User: My target is a MATH domain-containing protein from Caenorhabditis nigoni: MGTSKREFSMKLVVDSISSMEDGREYSVTEEHFGVPWKIKVLNLDGSLSFFLYCLQPKNGTWSIETILEFKVSTGIDSFSSKHKRRYQNSDRDSQIEWGWSNLVSAQRMVDHSEGRNNSETIFEIKVEIKSMTGCGKENLRNFDESVKECSDVVLVVKDREF

My starting design is an 84-residue minibinder: MKTVTTYLKDIELEASYDEETGIITIVFTQDDEEMEEVSMKVYTFEELLQNLLSNVGQMGVNVTYEETEEAQEEFYELYERIVN

Co-folded model of the target and the binder:
């Protein structure tokens, strides 16, 4: 009776942050609950980016409500964050990626690994699917949620940086 | 032990620090609903501030320079307790 949770984890492991080619995308793609998902990690000028993409085709209207937990760890340090996020496609808008750009804590982890014997860096995302509408396997459908629009105001603060 | 609460527009930020672990946790609440939670080891004030602003921006809230200045003062006080 209602005991199953729809959740999954994906991992990307690098041998050393310092060995990552600058500007090169490192990625892993897996299918979960009938939807393809991709981790993307990029180290650019010492700034670490870590994103989860939903690769569901951009045809039709669909949405996936999630709770995302991002974790980055070495043998010494860790960072974690947990967010409610909506992936979606509609005639007006598409939001297929969520993640972190210029993560300062991850930058500190890169500095630590450069001063130590080759500690692996583990990028992990835990995903709990709260609802899926218009996509995925037939047994995962929930049509009532697809008309709710999180909308175009989800964008990051535009030109502000510090 | 210490908790600092501040606001950026309609977002409540509750920052707490665990002296035993050195981890700061920031809980972001909008419309009485907890939206996000971030936990990190505190390194510099700039890192704390950048994380705060990035999360607020991802929640879709535009923040003026004046509003940012007010939040900086509250978070600087928390940072001082952590590192000094």
């Amino acid at each position: 009776m209602g005991t199953s949770k729809r959740e999954f984890s994906m991992k990307l492991v690098v041998d050393s942050i310092s060995s990552m080619e600058d500007g090169r995308e490192y990625s892993v793609t897996e299918e979960h609950f009938g939807v393809p998902w991709k981790i993307k990690v990029l180290n650019l000028d010492g700034s670490l980016s870590f994103f989860l993409y939903c690769l569901q085709p951009k045809n039709g209207t669909w949405s996936i409500e999630t709770i995302l937990e991002f974790k980055v760890s070495t043998g010494i340090d860790s960072f974690s964050s947990k967010h409610k996020r909506r992936y979606q496609n509609s005639d007006r808008d598409s939001q297929i990626e969520w993640g972190w750009s210029n993560l300062v804590s991850a930058q500190r982890m890169v500095d630590h690994s450069e001063g130590r014997n080759n500690s692996e860096t583990i990028f992990e995302i835990k995903v709990e699917i709260k609802s899926m509408t218009g996509c995925g396997k037939e047994n995962l459908r929930n049509f009532d949620e697809s008309v709710k629009e999180c909308s175009d105001v989800v964008l990051v603060v535009k030109d502000r940086e510090f | 032990m210490k908790t600092v609460t501040t606001y950026l527009k309609d977002i409540e930020l509750e920052a707490s620090y665990d002296e035993e672990t050195g981890i700061i946790t920031i809980v972001f609440t909008q419309d009485d609903e907890e939206m996000e939670e971030v936990s990190m080891k505190v390194y510099t004030f700039e890192e704390l501030l950048q994380n705060l602003l990035s999360n607020v921006g991802q929640m879709g809230v535009n923040v003026t320079y004046e509003e940012t200045e007010e939040a900086q003062e509250e978070f600087y006080e928390l940072y001082e307790r952590i590192v000094n």

How does it sit?

Model: It has no reliable modelled placement on the target. All structures and binding outcomes here are computed, not measured.

User: Which way does affinity move with S39E in the binder's strand 4 and G57W in helix 1?

Model: Neither original residue has a dependable contact, and predicted affinity moves downward. The mutant also lacks a clear pose, so contacts cannot explain why. The starting design remains the parent sequence.

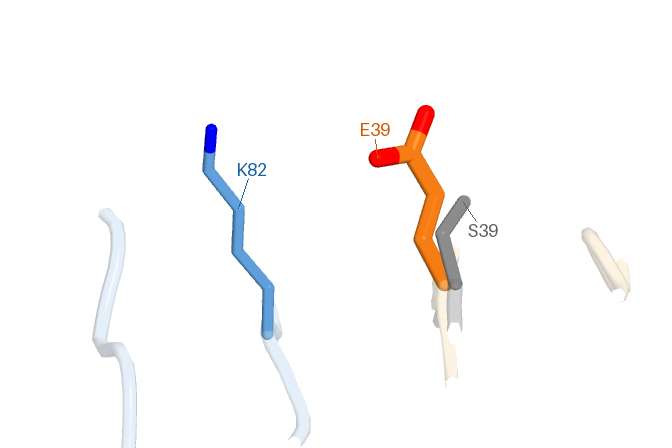
S39E near target Lys82, with the old binder overlaid on the new pose, the old side chain gray, the new one orange and target residues blue. The close-ups each come from a single predicted structure, whose polar contacts are dashed; only those that persist from model to model count as bonds in the text.

User: Does a mutant with Q50Y, S54Y and N55T, at helix 1 positions without established partners, hold on more tightly?

Model: Yes, far more tightly in the model, and it becomes the parent sequence. Tyr50 lies against target Asn102 and Val104, hydrogen bonding to Asn102's backbone. Tyr54 covers target Gly99 and Trp100 and bonds to the Gly99 and Ser101 backbone. Thr55 only grazes target His83 and Trp100. The tyrosines plausibly anchor the helix by pairing broad rings with hydroxyls, though no mutation is isolated.

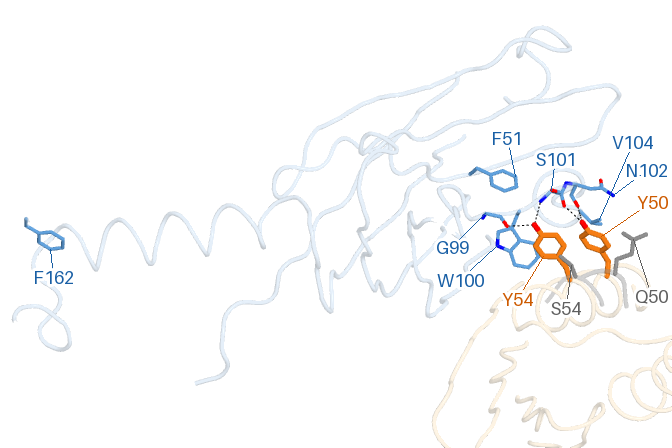
S54Y and Q50Y beside target Gly99, Trp100, Ser101, Asn102 and Val104.

User: Loop residue Tyr43 touches target Asp77, Arg108 and His112, while helix residue Glu47 meets target Val104, Ser105 and Arg108. Do Y43W and E47Q make the binder less sticky?

Model: Yes, much less sticky by prediction, with no settled pose. Tryptophan may fit poorly, or neutral glutamine may attract the arginine less.

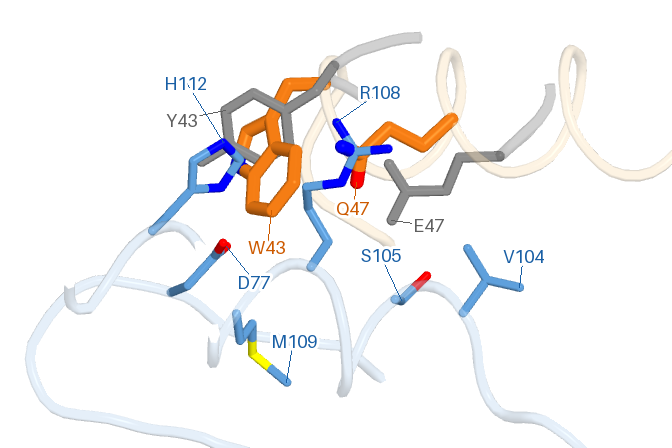
E47Q and Y43W overlaid on the parent's pose, near target Asp77, Ser105, Arg108 and His112.

User: In strand 4, Glu36 contacts target His83, Lys84 and Arg85, and Glu37 pairs backbones with target Lys82. Could E36N and E37Q, plus Y54H at the Gly99–Ser101 patch, weaken the interaction?

Model: Yes, they likely weaken it. Gln37 still pairs, but Asn36 trades a salt bridge to target Arg85 for a hydrogen bond. His54 retains only target Trp100, perhaps being too short to reach the backbone.

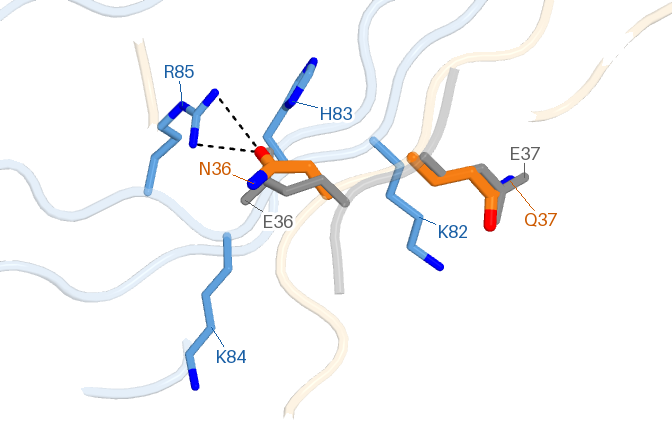
E36N and E37Q along target Lys82 through Arg85.

User: Strand residue Val38 nestles against target Phe79, Ser81 and Trp100, and Tyr50 bonds to target Asn102. Keep or cut V38A with Y50F?

Model: Cut; predicted binding worsens sharply and the pose becomes uncertain. Reduced hydrophobic packing, the missing hydroxyl, or both could be responsible.

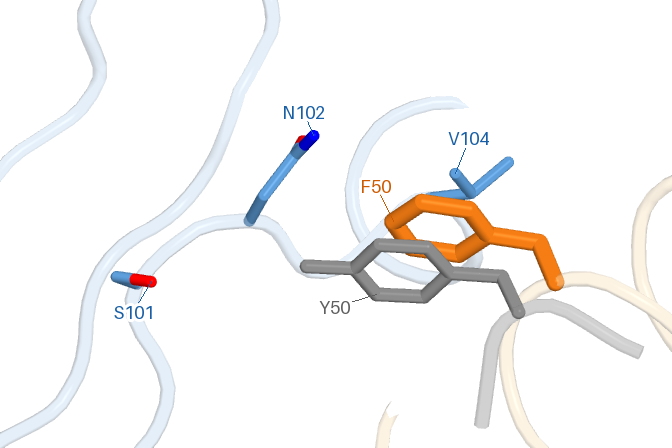
Y50F near target Ser101, Asn102 and Val104.

User: Glu36 bridges to target Arg85, while Tyr65 in helix 2 has no lasting target contact. Before I order E36D with Y65E, do they hurt binding?

Model: No, they are predicted to help, making this the parent sequence. Asp36 keeps target His83 and Arg85, Glu65 stays off the interface, and the bonds from position 36 to target Lys84 and from Tyr43 to target Asp77 disappear. These contacts don't explain the gain.

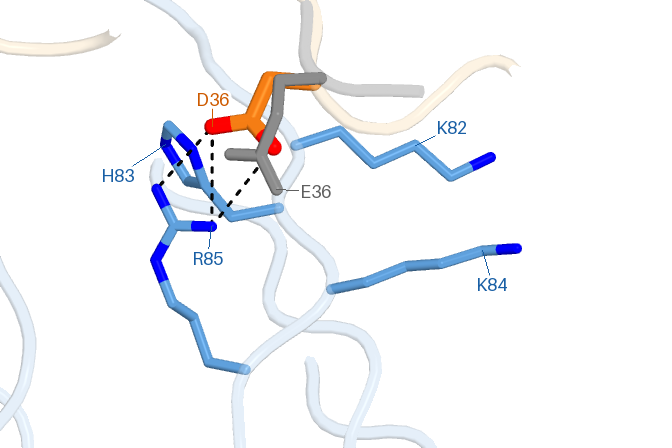
E36D beside target His83, Lys84 and Arg85.

User: Asp36 now holds target His83 and Arg85, beside Glu37's pairing with target Lys82. Where does affinity go with D36E and E37L?

Model: Steeply downward in the prediction. Both positions keep their contacts and Gln58 gains a bond to target Arg85, but binder Met35 loses its backbone pairing with target Lys84. The strand may sit less well.

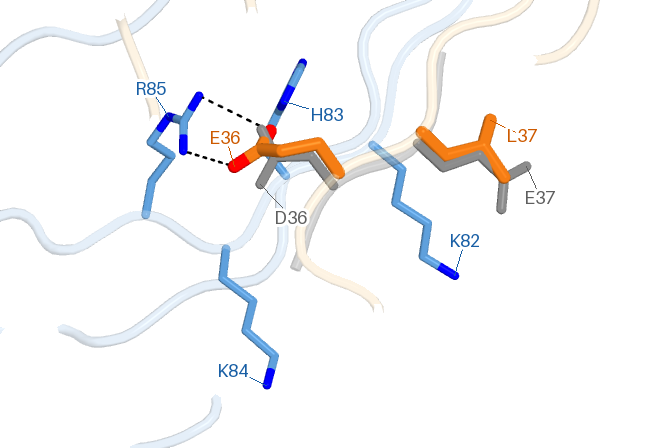
D36E and E37L along target Lys82 through Arg85.

User: Tyr54 covers target Gly99 and Trp100. Nearby, Gln58 rests on target Trp98 and bonds to Gly99's backbone. Do Y54R and Q58Y tighten the grip?

Model: Seemingly not; the modelled grip loosens greatly. Arg54 only bonds to target Ser101, while Tyr58 takes up Trp100 and Ser101. Binder Tyr50 and Asn51 lose packing, suggesting a shifted helix that new bonds to target Asp77 cannot offset.

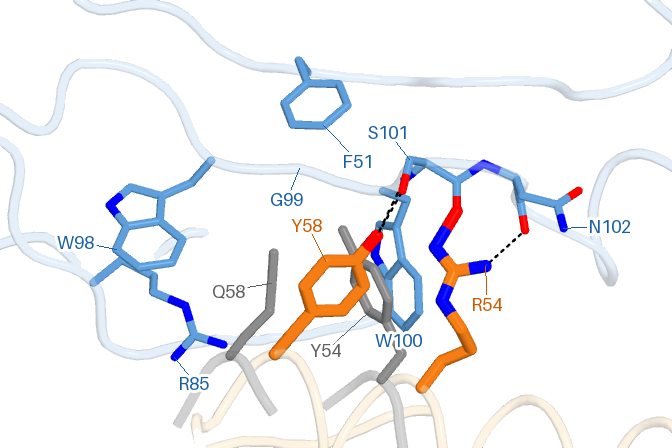
Y54R and Q58Y near target Trp98 through Asn102.

User: Met35 pairs with and leans on target Lys84, and Asp36 engages target His83 and Arg85. Is the M35R, D36S mutant less sticky?

Model: No, about equally sticky by prediction, so the parent sequence stays. The backbone pairing and His83 contacts survive, while the Arg85 salt bridge goes. That bridge may be dispensable, although binder Glu33 now packs against target Lys84 and could compensate.

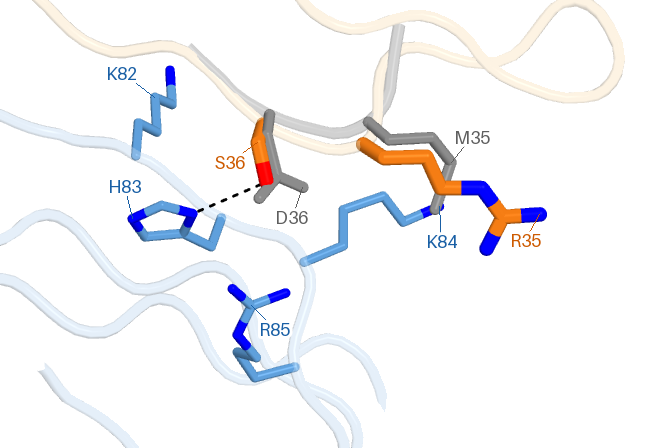
D36S and M35R along target Lys82 through Arg85.

User: Glu37 pairs with target Lys82, and Glu47 forms a salt bridge with target Arg108. Could E37D and E47P weaken binding?

Model: Yes, probably severely. Asp37 still pairs, but Pro47 hardly reaches the arginine. Proline removes the charge and may distort helix 1.

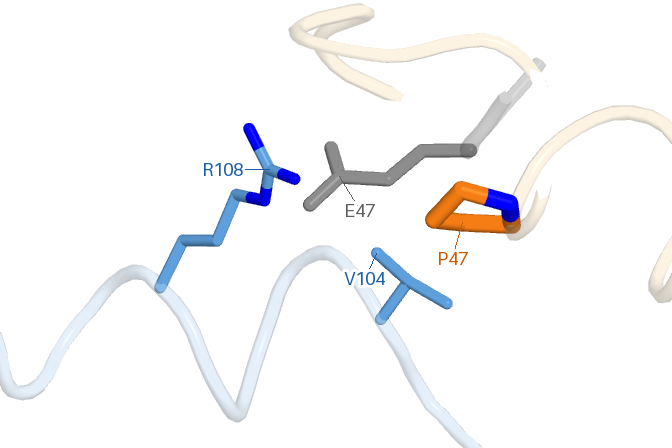
E47P near target Val104 and Arg108.

User: What's the call on E47D, at that same salt bridge, with N51Q, where the binder's asparagine lies against target Trp100?

Model: Cut; computed binding worsens. Both contacts persist and Tyr43 regains target Asp77, so the cause is unclear.

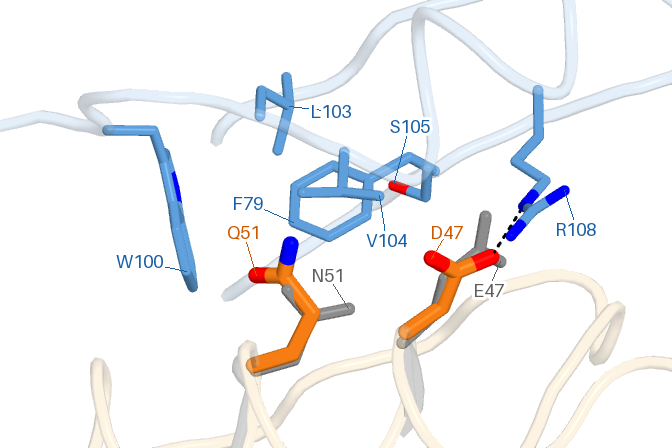
N51Q and E47D near target Trp100, Ser105 and Arg108.

User: Val38 sits against target Phe79 and Trp100, and Tyr54 against Gly99 and Trp100. Would ordering V38H with Y54Q hurt binding?

Model: Yes, predicted binding suffers badly. His38 still packs and Gln54 bonds to target Ser101, but the Gly99 contacts vanish and Met35 leaves target Lys84. Polar replacements may suit this aromatic surface poorly.

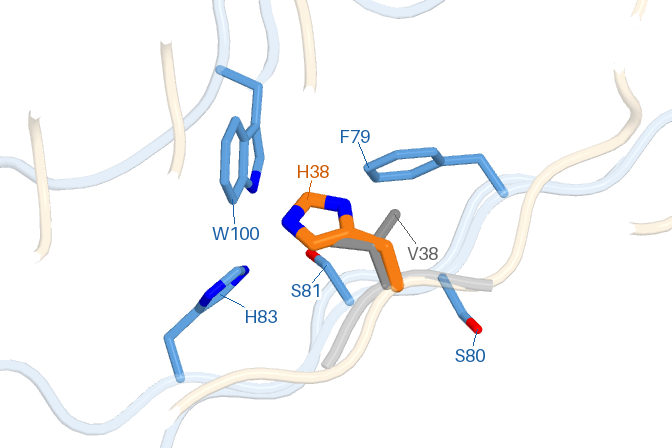
V38H among target Phe79, Ser81 and Trp100.

User: How does affinity move with V38N and Q58Y, replacing the valine on target Phe79 and Trp100 and the glutamine on Trp98?

Model: Far downward, the model suggests, leaving no trustworthy pose. Burying an amide against aromatic rings may be costly, though Tyr58 could contribute.

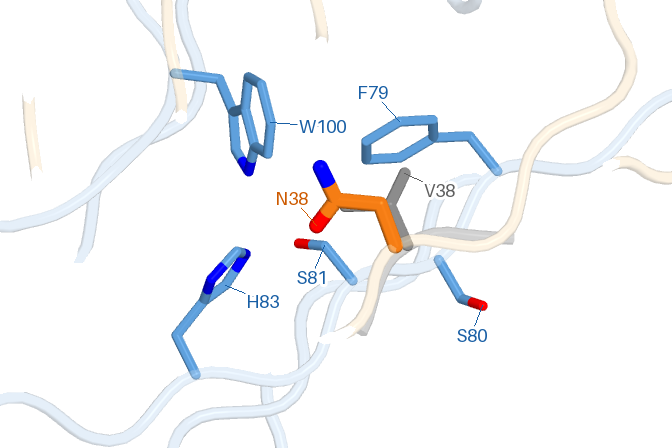
V38N near target Phe79, Ser81 and Trp100.

User: Does the binder hold tighter with D36S, V38S and Q58V, whose original residues meet target Arg85, Phe79 and Trp98, respectively?

Model: Seemingly not; its predicted grip is far looser and its placement unresolved. Ser36 was tolerated alongside Arg35, so suspicion falls more on positions 38 and 58.

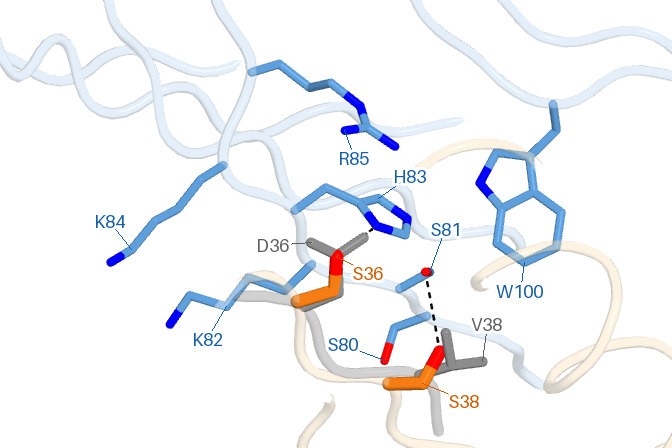
D36S and V38S near target Ser81, His83, Arg85 and Trp100.

User: Strand residue Glu33 forms a salt bridge with target Lys84, while Tyr54 and Gln58 span target Trp98 through Ser101. Do E33M, Y54R and Q58I reduce stickiness?

Model: Yes, drastically in the prediction, and no dependable pose remains. Losing a charge pair, a ring and hydrogen-bonding groups together could explain it.

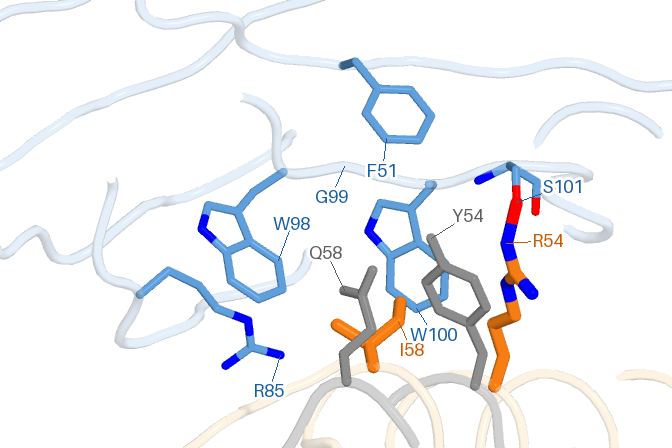
Y54R and Q58I near target Trp98 through Ser101.

User: Neither Gly57 in helix 1 nor Val83 in helix 2 consistently touches the target. Could G57E and V83F weaken the interaction?

Model: Unlikely; they are expected to strengthen it, and this mutant becomes the parent sequence. Neither new residue makes a lasting target contact, so the interface doesn't explain it. They might stabilize the binder's own fold.

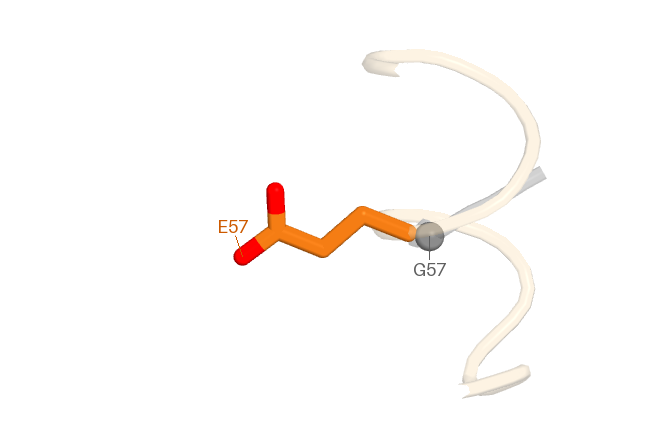
G57E, with no target residue close enough to draw.

User: Met35 leans on target Lys84, Val38 on Phe79, Ser81 and Trp100, and Tyr50 on Asn102 and Val104. Keep or cut M35Q, V38M and Y50V?

Model: Cut; modelled binding falls sharply. Gln35 keeps only the backbone pairing, Met38 touches only target Ser81, and Val50 loses contact. Methionine may have the wrong shape, and valine too little reach.

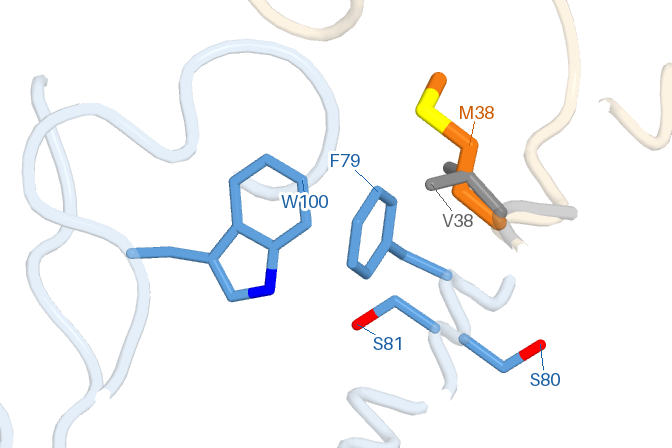
V38M near target Phe79, Ser81 and Trp100.

User: Which design comes out best?

Model: The one carrying E36D, Q50Y, S54Y, N55T, G57E, Y65E and V83F, with a confident pose and far better predicted binding than the start: MKTVTTYLKDIELEASYDEETGIITIVFTQDDEEMDEVSMKVYTFEELLYNLLYTVEQMGVNVTEEETEEAQEEFYELYERIFN

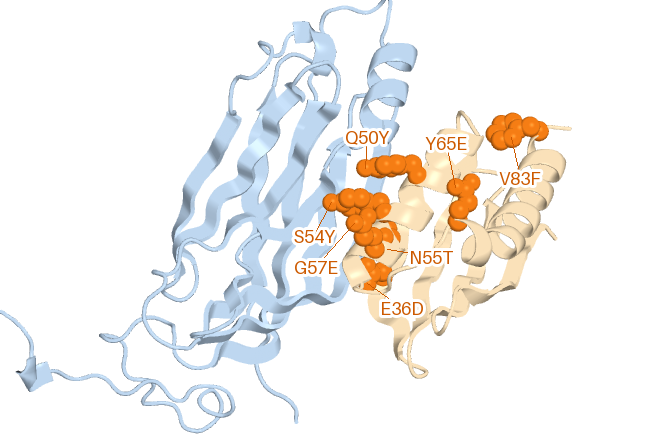
The final complex, with the target pale blue, the binder pale orange and side chains changed from the start as orange spheres.

User: What does this target want from a binder?

Model: The predictions favor a strand whose residues 35, 37 and 39 pair backbones with target Lys84, Lys82 and Ser80. Along it, they favor compact, hydrophobic Val38 against target Phe79 and Trp100, and a short polar residue at 36 beside target His83. Binder Glu33 and Asp36 complement target Lys84 and Arg85.

On helix 1, they favor tyrosines at 50 and 54, whose rings pack while their hydroxyls can reach the target's Gly99–Asn102 backbone. Binder Tyr43 and acidic Glu47 meet target Arg108, Asn51 lies on target Trp100, and Gln58 on target Trp98.

They argue against smaller, longer or polar replacements for Val38, removing either helix tyrosine, proline at 47, and altering Gln58. Every mutant combines several mutations, so these individual preferences remain inferences.